Designing a nanobody against a bacterial aminotransferase

The target is a bacterial branched-chain amino acid aminotransferase, and the sequence used may be one domain of it. The binding site combines a short strand, neighbouring helices and loops, with hydrophobic side chains bordered by charged ones.

Target sequence: MFALLPIPNASEGRLALMTQQTTFSLEPNPNALDAATREALMRDPAFGRVFTDHMVTITWREGQGWQDAKVTARKPFSIDPACSVLHYGQEIFEGMKAYRGADGAVTLFRPLENARRFQASAKRMAMPALPESLFLEAIEQLVRVDQAWVPHGSGSLYLRPFMFANEVFLGIKPAFLASSRPPSLFSA

Starting nanobody: QVQLQESGGGLVQAGGSLRLSCAASGRTSDLLAMGWFRQAPGKEREFVAAIILYSGNTYDADSVKGRFAISRDNAKNTVYLQMNSLKPEDTAVYYCAATENLLLYFRARGMDYWGQGTQVTVSS

The two are predicted to dock like this:
Amino acid sequence: MFALLPIPNASEGRLALMTQQTTFSLEPNPNALDAATREALMRDPAFGRVFTDHMVTITWREGQGWQDAKVTARKPFSIDPACSVLHYGQEIFEGMKAYRGADGAVTLFRPLENARRFQASAKRMAMPALPESLFLEAIEQLVRVDQAWVPHGSGSLYLRPFMFANEVFLGIKPAFLASSRPPSLFSA
Amino acid sequence: QVQLQESGGGLVQAGGSLRLSCAASGRTSDLLAMGWFRQAPGKEREFVAAIILYSGNTYDADSVKGRFAISRDNAKNTVYLQMNSLKPEDTAVYYCAATENLLLYFRARGMDYWGQGTQVTVSS
């Protein structure tokens, strides 16, 4: 259940969305797992860490700023071997959880602390700070599209925001592919 | 930590308008959303409208769509509920609410802070 849109009103196009805006495009995963497969993976500890159907990416480019915010199918990145993160370890991350209450509604507690810590980490690593609003929107959009992965009961969905330097120049130049891609974890 | 103060309630005839205000004070920089709930006598507190502070997105309950609009002051600490085309069934105590949590804006249990409430009475 999305806390931002009432479930009974999700099919009412304009009625629930009078002033809703998002900077994130959505490309739904056409191969998203069906409910039976997803639930089997969530119950079986032999599968270990299981990832959800989608990811969120944002890109920062020097001279242009933050751009290309989108929700897509979870997929590998294509990375040049000269990418700065592979040589200098220039990357940061965060961790947070989404929970489903007894009424089926999903929430994340106090995520602004994670957003601010993500900014502090970016500055320490000489990367641009992701605006709090983009961090929060990215988490919101990912949980909305993958909320079926939030377990009922005492479990949670683990979210992994991270960002890494994707600059391929020889020498030192901060460059980032900002991604608010949380890895999906189930509490054991 | 956060205090919410409603104002603008009162008595109005059906078809009329009111504007409610909610001023937030204290540690407001951590708020993610503000909104309005209402409670009629003998009923559960119900969602009316919310505004997401980091995006500006707004949401309305079906019962008030097209009649009520939530907005905020750009100086930020004040939200408004413009209530038009009021009906007798809109009669309730209206509560301002705010949260530091994400997503759970449509449920009272998702709210961290509450105002004292302001009475709105719509006469026929």

Residues are numbered sequentially along each chain, not by an antibody scheme. All three binding loops, CDR1, CDR2 and CDR3, touch the target at the outset. Each variant is built on the current lead, meaning the best design so far, and compared with it. All structures and binding effects here are computed, not measured.

1. What happens when binder Leu104, in CDR3, is mutated to Val? Predicted affinity is higher, and this variant becomes the current lead. Leu lay against target Ala105 and Thr107, whereas Val contacts target Val106 and Arg144 and hydrogen bonds to both through its backbone. The nanobody also shifts, so the benefit may come from a better-seated loop more than from Val itself.

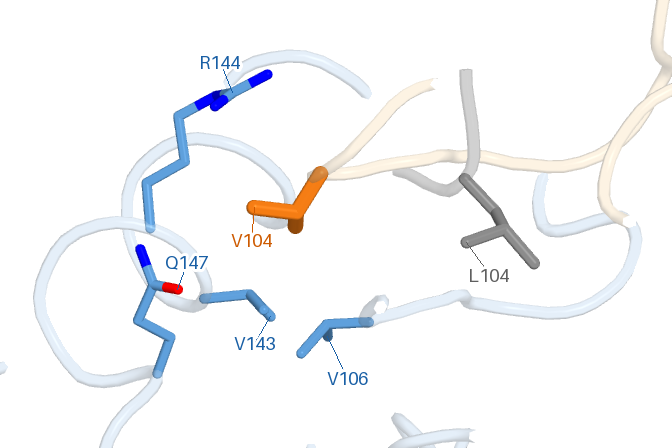
Leu104 to Val, with the old side chain gray, the new one orange, and target Val106, Val143, Arg144 and Gln147 blue. Throughout, dashed lines are the polar contacts of just the one model drawn; the text follows the consensus of the predictions, so the two can differ.

2. How does mutating binder Tyr54 to Ile, in CDR2, play out? The predicted loss is large. Tyr rested on target Ser133, Leu136 and Glu137 and hydrogen bonded to Glu140. With Ile, the model cannot place the nanobody reliably. The likely explanation is that a short aliphatic side chain replaces neither the broad ring nor its hydroxyl.

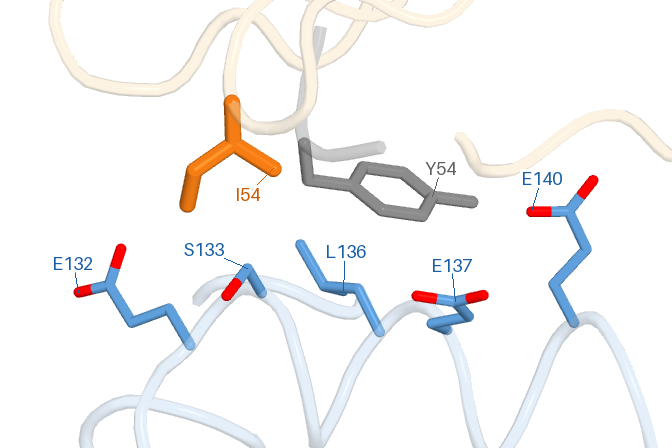
Tyr54 to Ile, with target Ser133, Leu136, Glu137 and Glu140.

3. What about binder Leu102 to Gly, in CDR3? The modelled interaction gets much weaker. Gly keeps the backbone hydrogen bond with target Leu108 but gives up all packing against Leu108, Pro111, Ile139 and Glu140, and the nanobody moves. This largely hydrophobic patch appears to need a side chain to fill it.

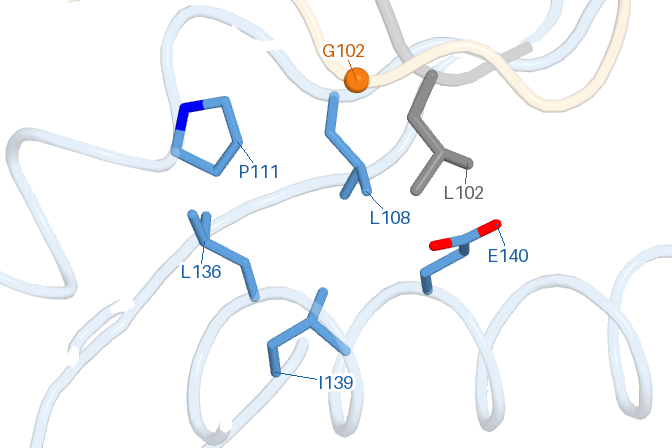
Leu102 to Gly, with target Leu108, Pro111, Ile139 and Glu140.

4. Does binder Ile51 to Ala, in CDR2, make a difference? The variant is less likely to bind, by the model. Neither residue has a lasting contact with the target, so direct contacts do not explain it. The pose changes, perhaps because Ile supports the loop from within the nanobody.

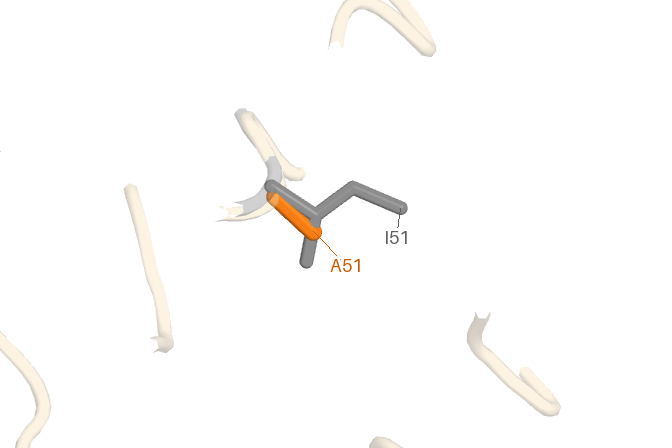
The Ile51 to Ala mutation in the binder.

5. What comes of combining binder Leu32 to Gly, Tyr54 to Met and Val104 to Ala? Predicted affinity is far lower, and no dependable complex emerges. Leu32, in CDR1, had covered target Pro111, Leu112 and Leu136. Trimming contact residues in all three loops probably removes too much packing, though the loss cannot be assigned to one mutation.

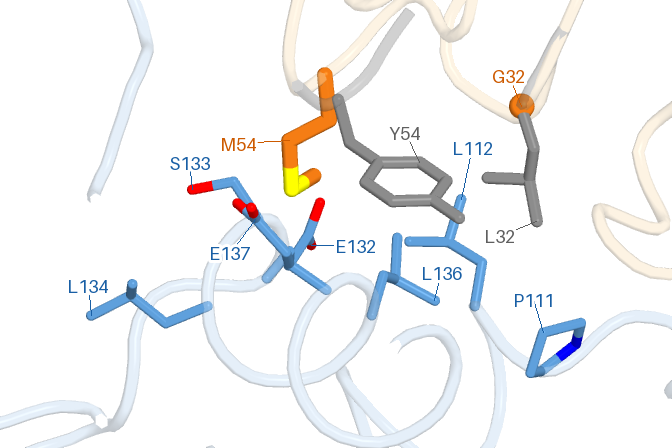
Tyr54 to Met and Leu32 to Gly, with target Pro111, Leu112, Ser133 and Leu136.

6. How do binder Tyr54 to Met, Ser55 to Pro and Arg107 to Val fare together? They bring a large predicted loss. In CDR2, Met only grazes target Ser133, and Pro, like Ser before it, makes little contact. In CDR3, Val still touches target Ala105 but cannot keep the salt bridge to Asp103. The missing ring, the missing charge and a stiffer backbone could all contribute.

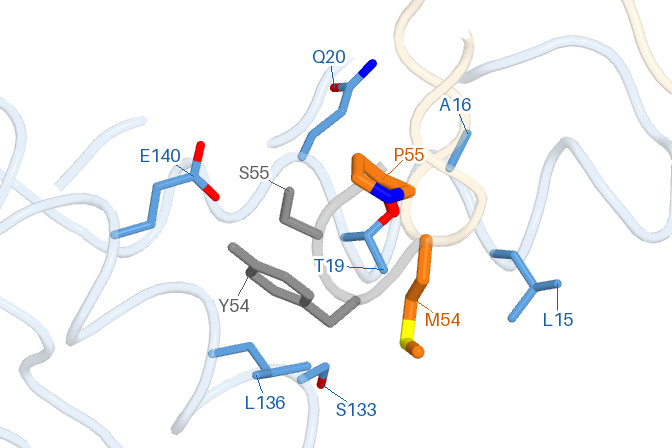
Tyr54 to Met and Ser55 to Pro, with target Gln20, Ser133, Leu136 and Glu140.

7. What is the effect of binder Gly56 to Arg, Leu102 to Ile and Gly110 to Asn? The modelled interaction gets stronger, and all three mutations pass into the current lead. Ile keeps Leu's contacts and adds target Leu136. Asn brushes target Asp103 and Ala105, while Arg finds no stable partner. The nanobody also resettles, bringing its Tyr105 against target Gln147. Fuller hydrophobic packing by Ile is a plausible cause, but this variant does not isolate it.

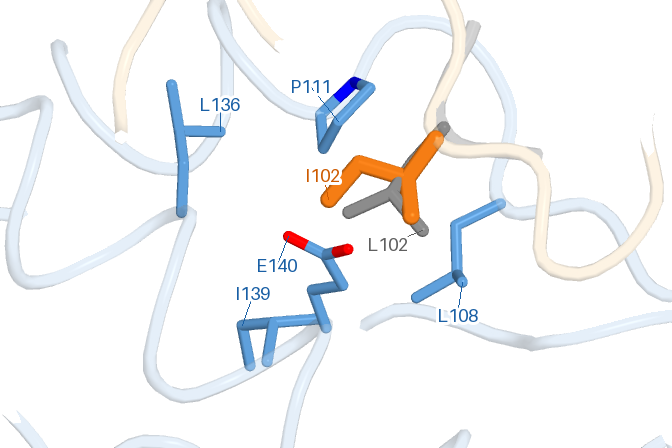
Leu102 to Ile, with target Leu108, Pro111, Leu136 and Ile139.

8. What if binder Val104 now goes back to Leu? The result is a predicted gain, and Leu joins the current lead. It retains the backbone hydrogen bond with target Val106 and, while losing the one to Arg144, extends its packing to Val143 and Gln147. The preference seen in variant 1 has reversed, probably because the repositioned loop now points the longer side chain toward the target helix.

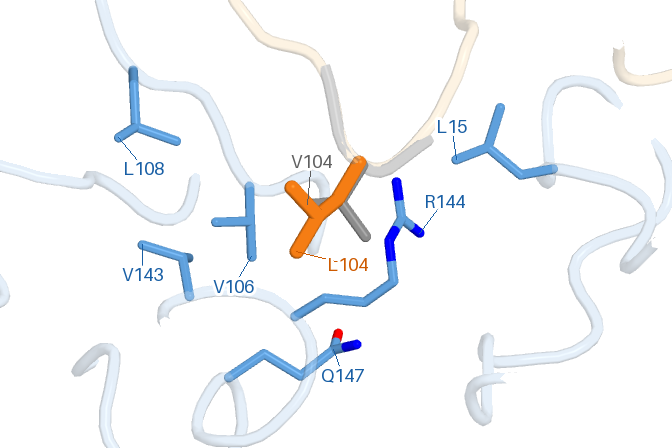
Val104 to Leu, with target Val106, Val143, Arg144 and Gln147.

9. Where does binder Tyr105 to Pro, in CDR3, take the design? Predicted affinity is about the same, so the current lead keeps Tyr. Pro still meets target Ala105 but loses the contact with Val106 and the hydrogen bond to Gln147. Those interactions may be worth little, or a new contact between binder Tyr59 and target Arg144 may compensate.

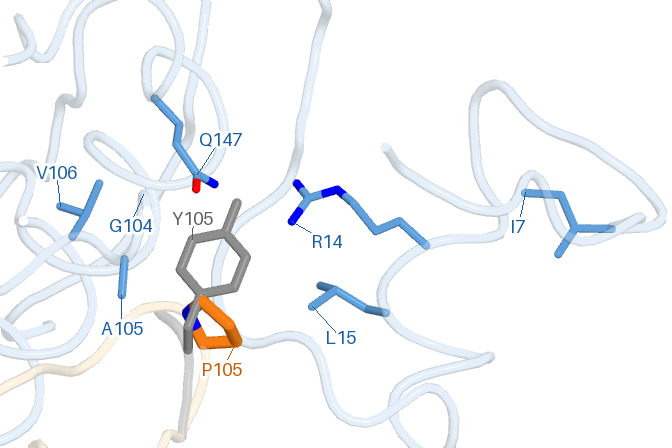
Tyr105 to Pro, with target Ala105, Val106 and Gln147.

10. What follows from binder Tyr54 to Asn, Glu100 to Pro and Ile102 to Leu? By the model, this variant is much less likely to bind. Asn touches target Leu136 and hydrogen bonds to Glu132, but lacks Tyr's wider packing and its bond to Glu140. In CDR3, Pro lies against target Arg110 without Glu's salt bridge, and Leu misses target Leu136 and Ile139. Leu102 served in earlier leads, which makes the other two mutations likelier causes.

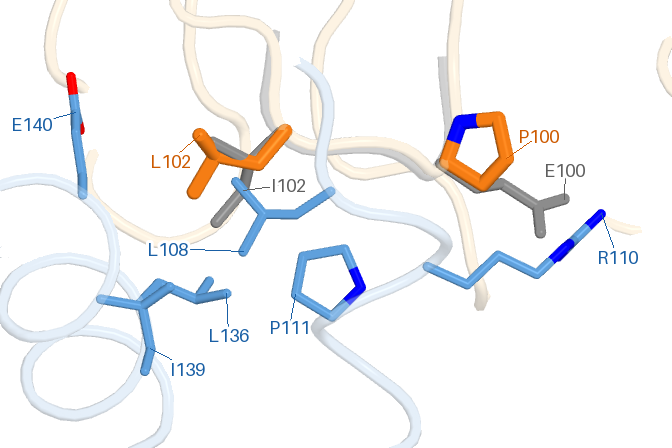
Ile102 to Leu and Glu100 to Pro, with target Leu108, Arg110, Pro111 and Ile139.

11. How does CDR3 respond to binder Ile102 to Val, Leu104 to Asn and Tyr105 to Met? The modelled interaction is far weaker, with no trustworthy pose to inspect. The original residues spanned the target strand and adjacent helix. Shortening position 102 and putting a polar amide where Leu met target Val106 and Val143 may undermine that packing, although the effects cannot be separated.

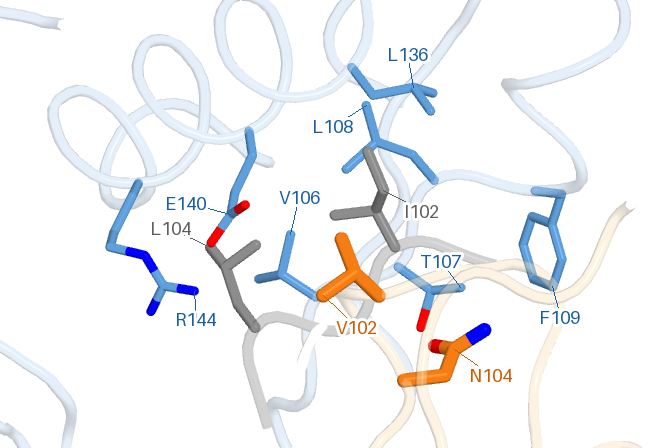
Leu104 to Asn and Ile102 to Val, with target Val106, Leu108, Leu136 and Arg144.

12. What does binder Asn57 to Gln do in CDR2? Predicted affinity is essentially unchanged, and the mutation is not kept. Asn only skimmed target Gln20, and Gln has no consistent contact. Although the pose shifts, this position seems peripheral.

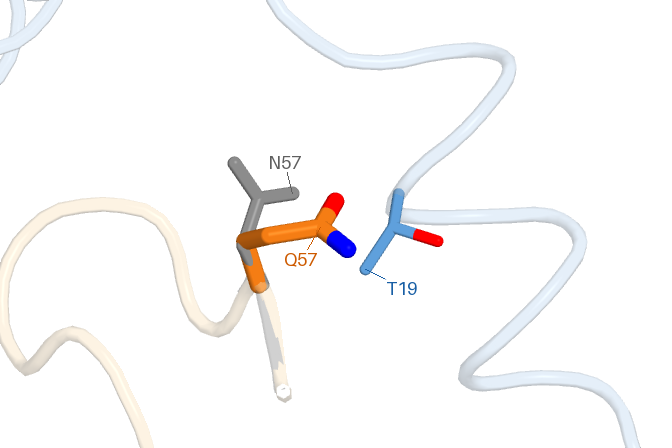
Asn57 to Gln, with target Thr19.

13. What happens with binder Ser29 to Asp, Leu104 to Val and Arg109 to Tyr? Predicted affinity is lower. In CDR1, Asp sits as lightly on target Leu112 and Arg116 as Ser did. Val regains the backbone hydrogen bond to target Arg144 but falls short of Val143 and Gln147. Tyr, in CDR3, trades a salt bridge with target Asp103 for a hydrogen bond. Either of these last two changes could account for the result.

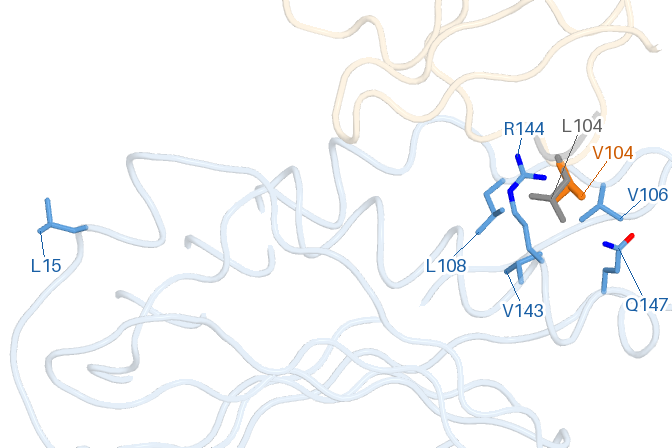
Leu104 to Val, with target Val106, Val143, Arg144 and Gln147.

14. How about binder Leu32 to Gln, Tyr54 to Ile and Glu100 to Thr? There is a large predicted loss, and the model settles on no convincing arrangement. Tyr54 to Ile was already very costly alone in an earlier lead. Placing polar Gln by target Pro111 and Leu136, and removing the charge that paired with target Arg110, may add to the damage.

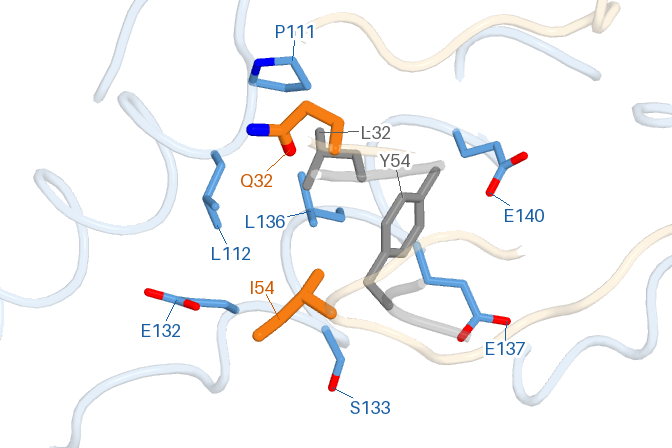
Tyr54 to Ile and Leu32 to Gln, with target Pro111, Ser133, Leu136 and Glu140.

15. What results from binder Glu100 to Trp, Arg107 to Thr and Arg109 to Gln? The modelled interaction gets weaker. Trp leans on target Arg110, Thr hardly reaches target Asp103, and Gln hydrogen bonds to that same Asp. Each replaces a salt bridge, suggesting that neutral contacts do not fully substitute for this set of charge pairs.

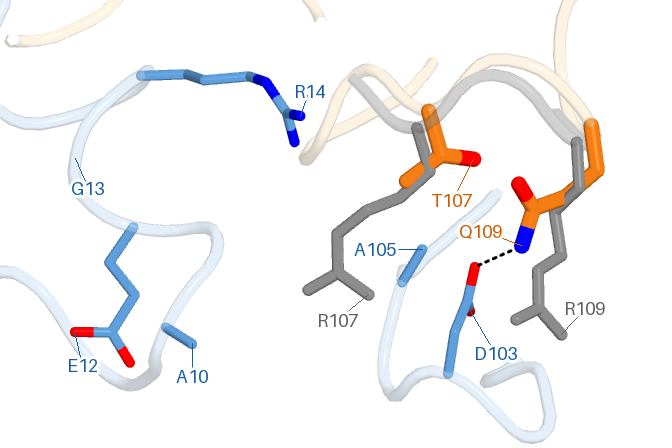
Arg107 to Thr and Arg109 to Gln, with target Arg14, Asp103 and Ala105.

The best design overall is variant 8, with much higher predicted affinity than the start and a confidently modelled interface. It carries Gly56 to Arg, Leu102 to Ile and Gly110 to Asn, with position 104 back at its original Leu.

Final nanobody: QVQLQESGGGLVQAGGSLRLSCAASGRTSDLLAMGWFRQAPGKEREFVAAIILYSRNTYDADSVKGRFAISRDNAKNTVYLQMNSLKPEDTAVYYCAATENILLYFRARNMDYWGQGTQVTVSS

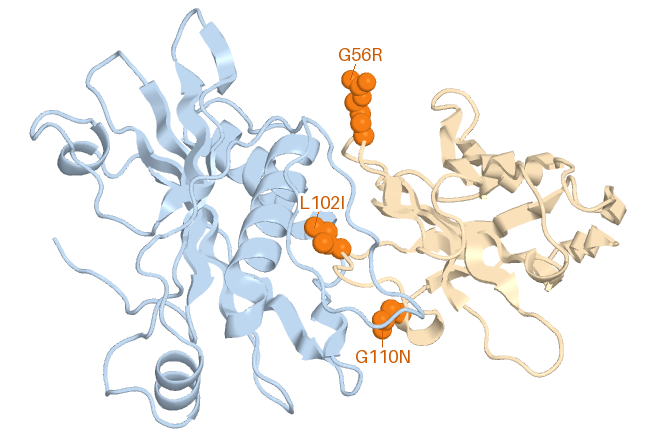
The final complex, with the target pale blue, the binder pale orange, and side chains that differ from the start as orange spheres.

For this target, the predictions favor a CDR3 whose backbone hydrogen bonds to target Val106 and Leu108 while sizeable aliphatic side chains cover the nearby hydrophobic surface. The best design uses Ile at binder position 102 and Leu at 104, though the choice between Leu and Val at 104 appears to depend on how the loop sits. In CDR2, they favor Tyr54, with its ring on the target helix and a hydrogen bond to target Glu140.

Around that core, the favored pattern pairs binder Glu100 with target Arg110, binder Arg107 and Arg109 with target Asp103, and hydrophobic binder Leu32 with target Pro111 and Leu136. That evidence is less direct, since these positions change only in combinations. Binder positions 57 and 105 each tolerate a substitution. The predictions argue against replacing Tyr54, stripping the hydrophobic core or making it polar, neutralizing the charge pairs together, and shrinking binder Ile51, even though it has no steady contact with the target.